Mutating a nanobody against 5-formyltetrahydrofolate cyclo-ligase

The starting design was a 120-residue nanobody that set all three CDR loops against 5-formyltetrahydrofolate cyclo-ligase from a Bacteroidales bacterium.

Starting nanobody: QVKLQQSGGGLVQPGGSLRLSCAASESILSYVNSGWYRQAPGNQRELVATIDSAGAAAYADSVKGRFTISRDNAKNTVYLQMNNLEPGDTAVYYCNLVDFISYDEAEQYWGQGTQVTVSS

Target: MDNLKIKELKDKKTARKYIKQLINNINPDSREKKASQVWDRVSLHPRFRNAKVVMTYWSFGDELPSHDFVLNWSFQKIILLPRIDGDNIVPVRFMGMEYMSIANKYGIIEPVGDPWQDYDKIDLVLVPALAYDHNGHRLGRGKGYYDRFLKKLNAYTIGIAFEEQILDYIPYDDNDVKIDEVIFYQPLRYIFISISL

Computed backbone of the complex, before any changes:
């Protein structure tokens, strides 16, 4: 298993293609169920339960689906979503689907409204990425948006992942910001695989 | 290689309706963004509607309330229901899927195009 994985991770571009293939091979019929299991763990996490202002994401493409989580919690918490503003992301409060619009040539949907100004009140950031390791490193989509954004905050940070997005090692440098925790879900089939005799 | 096969379209009177279909050769819709573009002669291609991998839709202002994008993941097909058509909707319509790797590297797939003509 994994001279290929070690070799491929020395080049971030190649690592992104490798992970993309793993995500794309997730059974499409099970993606929503797998996502809900991850979000159930998030909803029970003390940092989430105690948070008033949570930044998360509005999933697109191969991202772990987040829409139901945002909709379900938006009436109990202040939910912030990212909007691209030049080379940066800014947090914008989710105000319902009527306040979401097409943002770029890829058809990515983003929140409309004024940027959230009070960064000190952000209690928790749920961080999307292509992959994570157990040391809090992330493989992003190549623009460094979250690395620059997270430097502005003292909030607790949690990566959100399918189990297929967890790697042994992700290369990093001084510009990369670690996250505090990664939440993913491994179903009972792991227990069966682990049984020796 | 993902291949897209479009169907539907044709000639319709103002106020009429058409439904466009775009079938993908692979089970891909749960992790791509899907969209419909249109191009009238002499104009740039414009985005009309998009539906993301989770099923959230957005529309250009010119078609809001008249057009509905949808998808059927079991059939690997994206649809555009076009109601209350106007002569200004006359164009070739293209479906598009975006398989996003990074901001610098995305795979895009395009259908062959379907003519829609709205004439009085």

Numbering is sequential along each chain and follows no antibody scheme. CDR1 lay beside target Gly61 and Asp62, and CDR2 faced target Trp58, His67, Ile102 and Ile109. CDR3 ran along a basic stretch of the target that included Lys20, Arg141 and Lys143. All structures, and each mutation's effect on binding, were computed rather than measured.

1. Asp52Thr: probably a better binder, by prediction. In CDR2, Asp52 had only grazed the target, whereas threonine settled against target His67 and Ile109. Replacing a carboxylate with a neutral, methyl-bearing side chain likely suited this partly hydrophobic patch. The mutant became the running best.

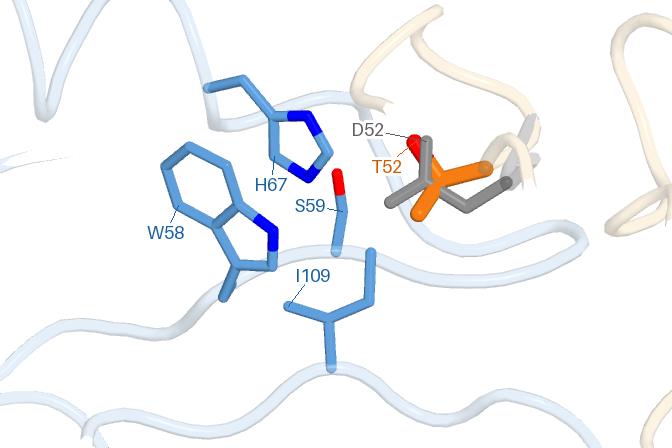
Asp52Thr, with the old side chain gray, the new one orange, and target Trp58, Ser59, His67 and Ile109 blue. Throughout, dashed lines are the polar contacts of just the one model drawn; the text goes by what most predictions agree on, which may be fewer bonds.

2. For predicted binding, Tyr31Glu + Ser53Arg was very harmful. Binder Tyr31 had rested on target Asn24, Pro28 and Arg31, and binder Ser53 had hydrogen-bonded to the backbone of target Gly61. The mutant could not be placed reliably. Glutamate may have been repelled by target Asp62, or arginine may have lacked room.

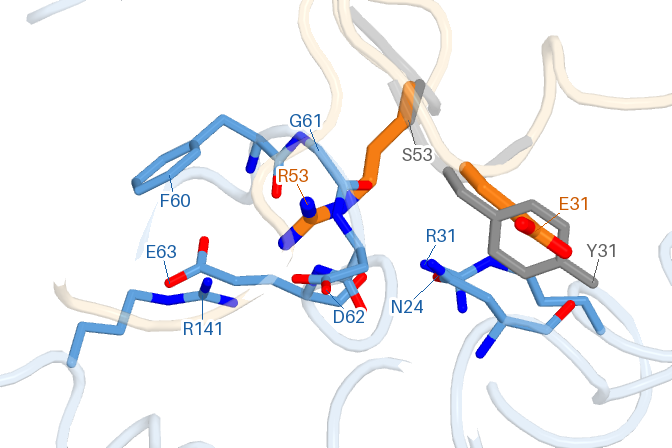
Tyr31Glu + Ser53Arg laid onto the earlier pose, with target Asn24, Arg31, Gly61 and Asp62.

3. The Tyr31Arg + Phe100Met mutant looked like an improvement in the model. The new CDR1 arginine hydrogen-bonded to target Asn24 and packed against target Asp62, whose charge perhaps offset that of nearby target Lys20. In CDR3, methionine kept phenylalanine's contact with target Phe60 but lost those with Tyr106 and Ile108. Neither mutation could be credited alone, and both entered the running best.

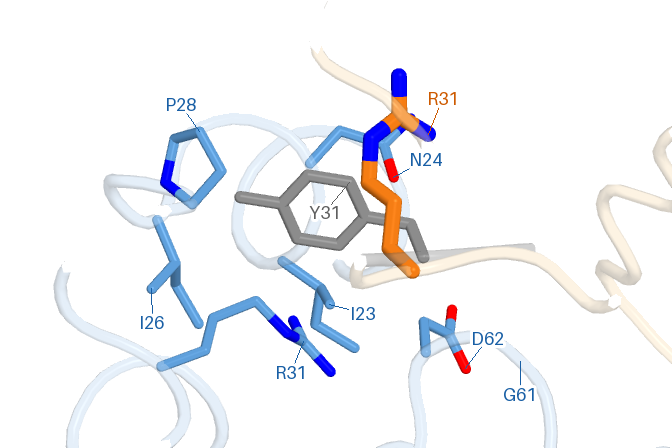
Tyr31Arg with target Asn24, Pro28, Arg31 and Asp62.

4. Once Ser27Asn + Ser30Gly + Met100Lys was introduced, the predicted interaction persisted at about the same strength. The pose shifted, and both new CDR1 residues made backbone hydrogen bonds to target Asn24. The lysine formed a salt bridge with target Glu63 but sat near target Arg141, so attraction and repulsion may have cancelled. The mutations were not kept.

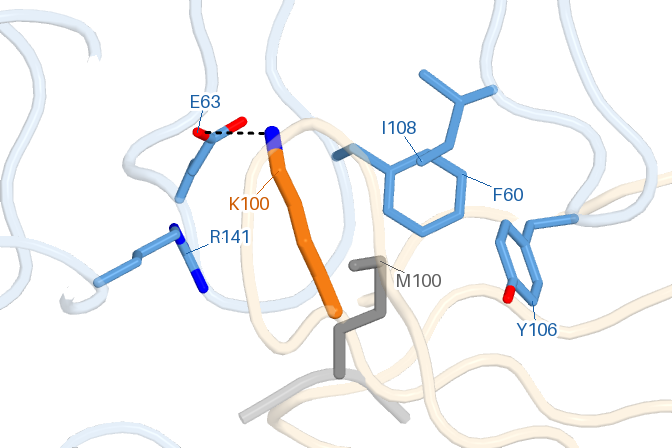
Met100Lys with target Phe60, Glu63 and Arg141.

5. With Ser53His + Ala56Ser + Ile101Trp applied, binding was predicted to fall sharply. The replaced residues had touched target Gly61, Trp58 and the Arg16/Lys20 pair, respectively. No dependable pose emerged. Either new ring could have crowded its site, while serine put a polar group beside an aromatic surface.

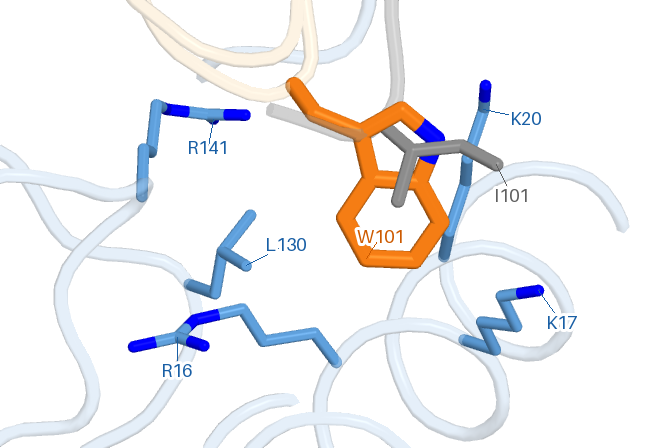
Ile101Trp with target Arg16, Lys20 and Arg141.

6. Asn33Asp: probably a far worse binder, as computed. Asn33 in CDR1 had lain against target Phe60 and hydrogen-bonded to the target backbone at Gly61 and Gly107. The mutant had no convincing placement. Exchanging the amide's hydrogen-bond donor for a charge apparently cost more than this version of the interface could absorb.

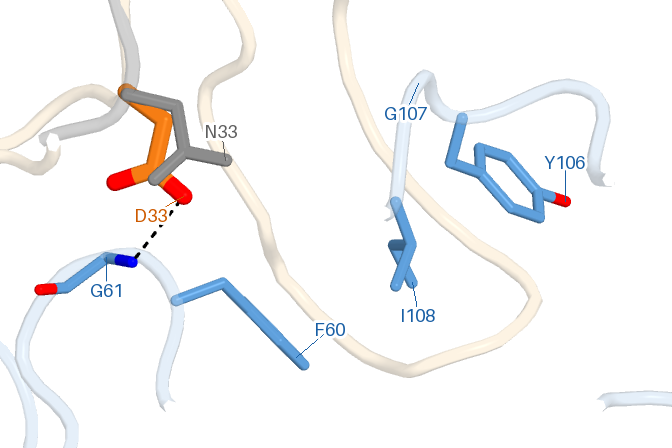
Asn33Asp with target Phe60, Gly61 and Gly107.

7. For modelled binding, Arg31Asp was severely harmful. The binder's arginine had engaged target Asn24 and Asp62, and with aspartate the pose became uncertain. Repulsion from Asp62 was a plausible cause, consistent with the glutamate in trial 2.

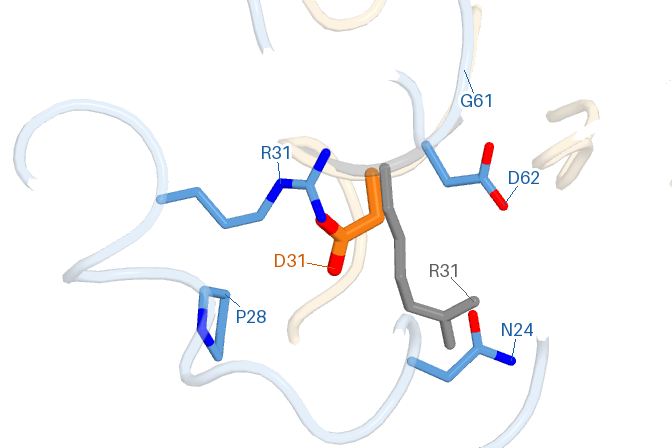
Arg31Asp laid onto the earlier pose, with target Asn24 and Asp62.

8. The Asn33Glu mutant looked like a long step backward in the prediction. No trustworthy complex was found. Glutamate is longer than asparagine and charged, and presumably fitted poorly where the amide had met the backbone of target Gly61 and Gly107.

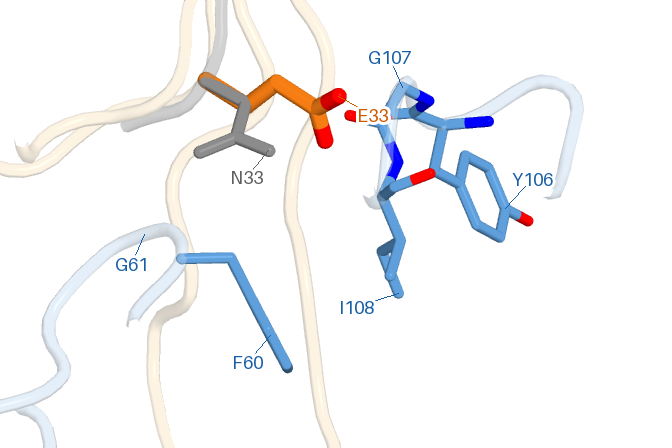
Asn33Glu laid onto the earlier pose, with target Phe60, Gly61 and Gly107.

9. Once Ser53Lys was introduced, the computed interaction weakened greatly. The CDR2 serine had nestled against target Gly61, and the lysine mutant found no clear pose. Together with the arginine and histidine variants, this single mutation suggested that the site had little room for a large side chain.

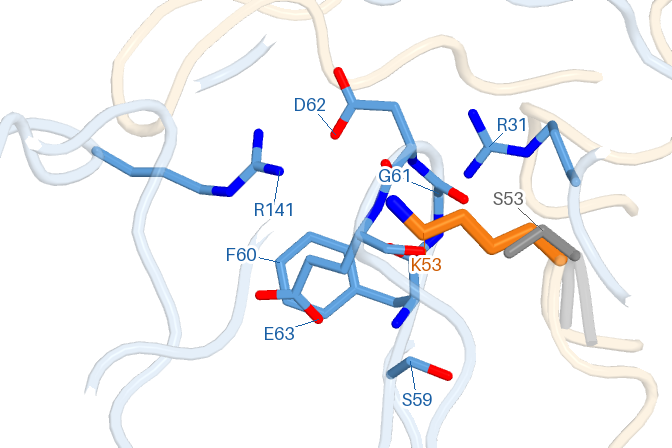
Ser53Lys laid onto the earlier pose, with target Gly61, Asp62 and Glu63.

10. With Thr50Leu + Tyr103Asp applied, expected binding was much reduced. Binder Thr50 had touched target Ile102, Gly107 and Ile109, while binder Tyr103 had lain against target Arg141, Lys143 and Tyr145. Without a reliable pose, crowding by leucine could not be told apart from loss of the aromatic ring.

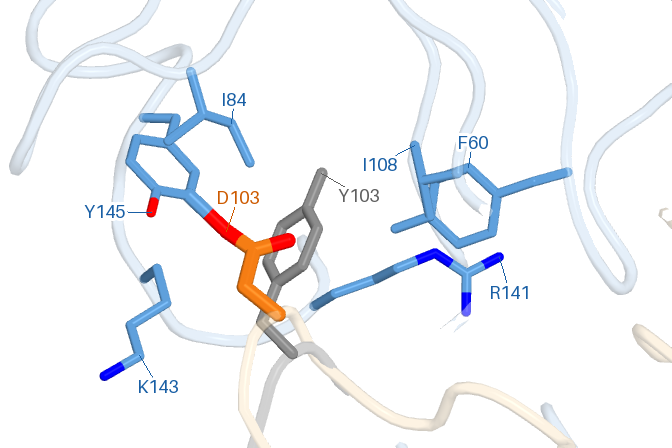
Tyr103Asp with target Arg141, Lys143 and Tyr145.

11. Ser102Arg: probably a much worse binder, according to the model. Ser102 in CDR3 had sat against target Arg141. The mutant's placement was unresolved, but a long cation beside that arginine could have brought both crowding and repulsion.

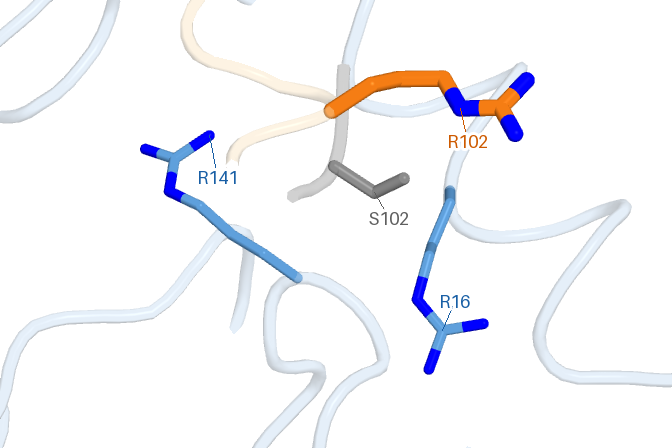
Ser102Arg with target Arg16 and Arg141.

12. For predicted binding, Ser27Gly + Asp99Gln was highly damaging. Binder Ser27 had only brushed target Pro28, whereas binder Asp99 had formed a salt bridge with target Lys20. No credible pose remained. Losing that charge pair seemed the likelier cause, although glycine might also have loosened CDR1.

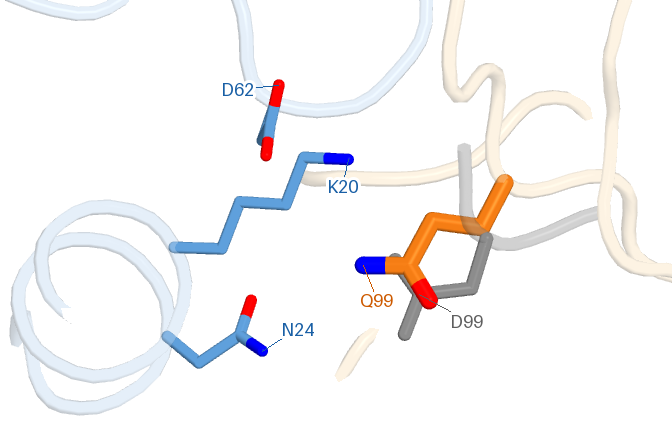
Asp99Gln with target Lys20, Asn24 and Asp62.

13. The Asn33Asp + Ala56Phe + Ala58Leu mutant looked like a computed improvement on the running best from trial 3. Binder Phe56 kept alanine's contact with target Trp58 and also reached His67, Met97 and Ile109. Binder Leu58 added target Met100 and Ser101 to the existing contacts with Ile102 and Ile109. Binder Asp33 retained a hydrogen bond to target Gly61 but lost the one to Gly107. Since Asn33Asp alone had fared badly, the fuller hydrophobic packing in CDR2 probably compensated for it. All three mutations entered the running best.

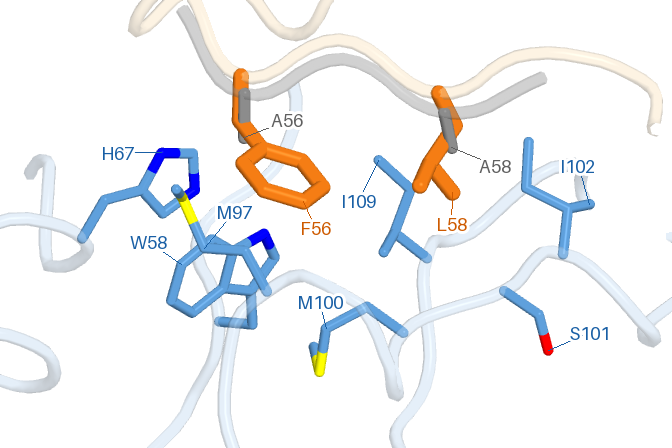
Ala56Phe + Ala58Leu with target Trp58, His67, Met97, Met100, Ile102 and Ile109.

14. Once Ser30Gly + Asp33Leu was introduced, the modelled interaction weakened drastically. Binder Ser30 had touched target Pro28, and binder Asp33 had hydrogen-bonded to target Gly61. The mutant could not be positioned with confidence. The glycine had been tolerated in trial 4, so suspicion fell on leucine, whose side chain cannot form hydrogen bonds.

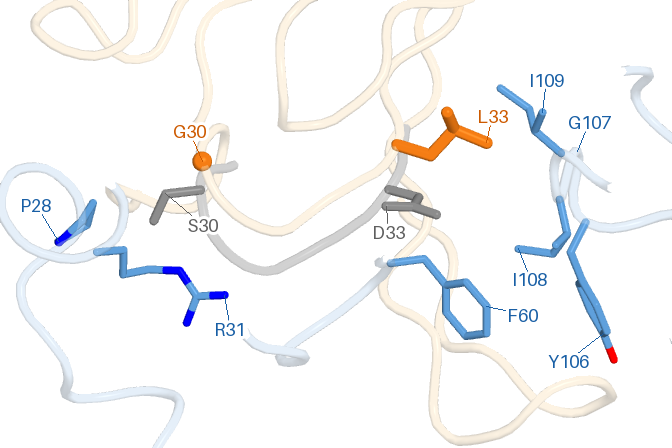
Ser30Gly + Asp33Leu with target Pro28, Arg31, Phe60 and Gly107.

15. With Ser30Thr + Tyr103Asp applied, predicted binding was reduced. Threonine preserved the serine's contacts. The CDR3 aspartate kept the backbone hydrogen bond with target Arg141 and added bonds to the Gly142 and Lys143 backbone, but gave up tyrosine's packing against target Tyr106 and Ile108. Binder Ile101 also lost its packing against target Arg16 and Lys20. The new polar contacts apparently did not repay those losses, and the running best stood.

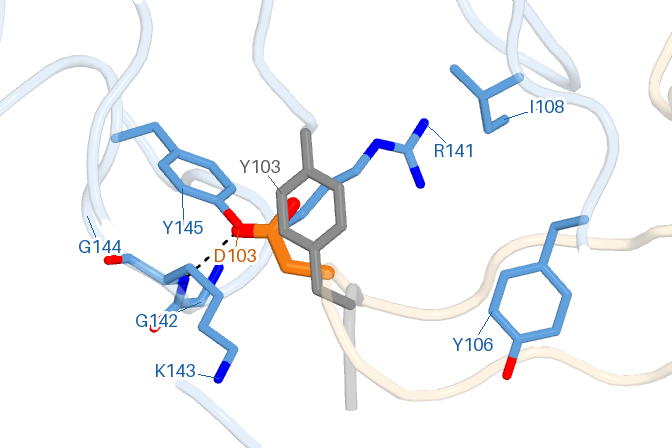
Tyr103Asp with target Tyr106, Ile108, Arg141, Gly142 and Lys143.

16. Leu58Ile: probably a neutral change in predicted binding. In CDR2, isoleucine still met target Ser101 and Ile109 but no longer reached target Met100 or Ile102. The contacts did not explain why this cost so little. Leucine was retained.

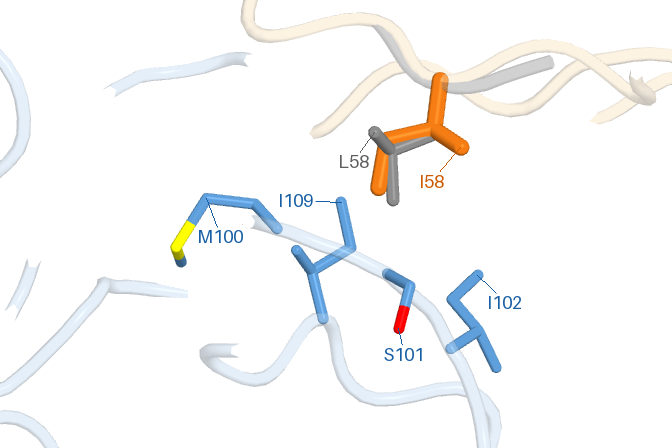
Leu58Ile with target Met100, Ser101, Ile102 and Ile109.

The best design overall came from trial 13 and carried Tyr31Arg + Asn33Asp + Asp52Thr + Ala56Phe + Ala58Leu + Phe100Met. Its interface was modelled confidently, and it was predicted to bind far better than the starting nanobody.

Final nanobody: QVKLQQSGGGLVQPGGSLRLSCAASESILSRVDSGWYRQAPGNQRELVATITSAGFALYADSVKGRFTISRDNAKNTVYLQMNNLEPGDTAVYYCNLVDMISYDEAEQYWGQGTQVTVSS

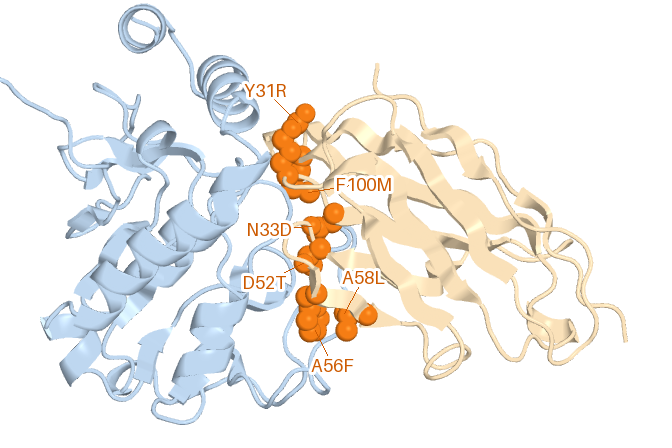
The whole final complex, with the target pale blue, the binder pale orange, and side chains that differ from the start as orange spheres.

The predictions favored a binder whose CDR2 covered the largely hydrophobic patch around target Trp58, His67, Met97 and Ile109. Threonine at binder position 52, phenylalanine at 56 and leucine or isoleucine at 58 suited that surface. Beside target Gly61 and Asp62, they favored a small serine at binder position 53, arginine or tyrosine at 31, and a short hydrogen-bonding side chain at 33, where aspartate succeeded only alongside the larger CDR2 residues.

In CDR3, the favored design paired Asp99, Asp104 and Glu105 with target lysines, rested its Met100 on target Phe60, and kept Ile101 and the Tyr103 ring against the target's long basic side chains. The predictions argued against an acid at binder position 31, glutamate at 33, bulk at 53 and arginine at 102. Less directly, because other mutations accompanied them, they also disfavored leucine at 33, removing the charge at 99 and replacing the ring at 103 with aspartate.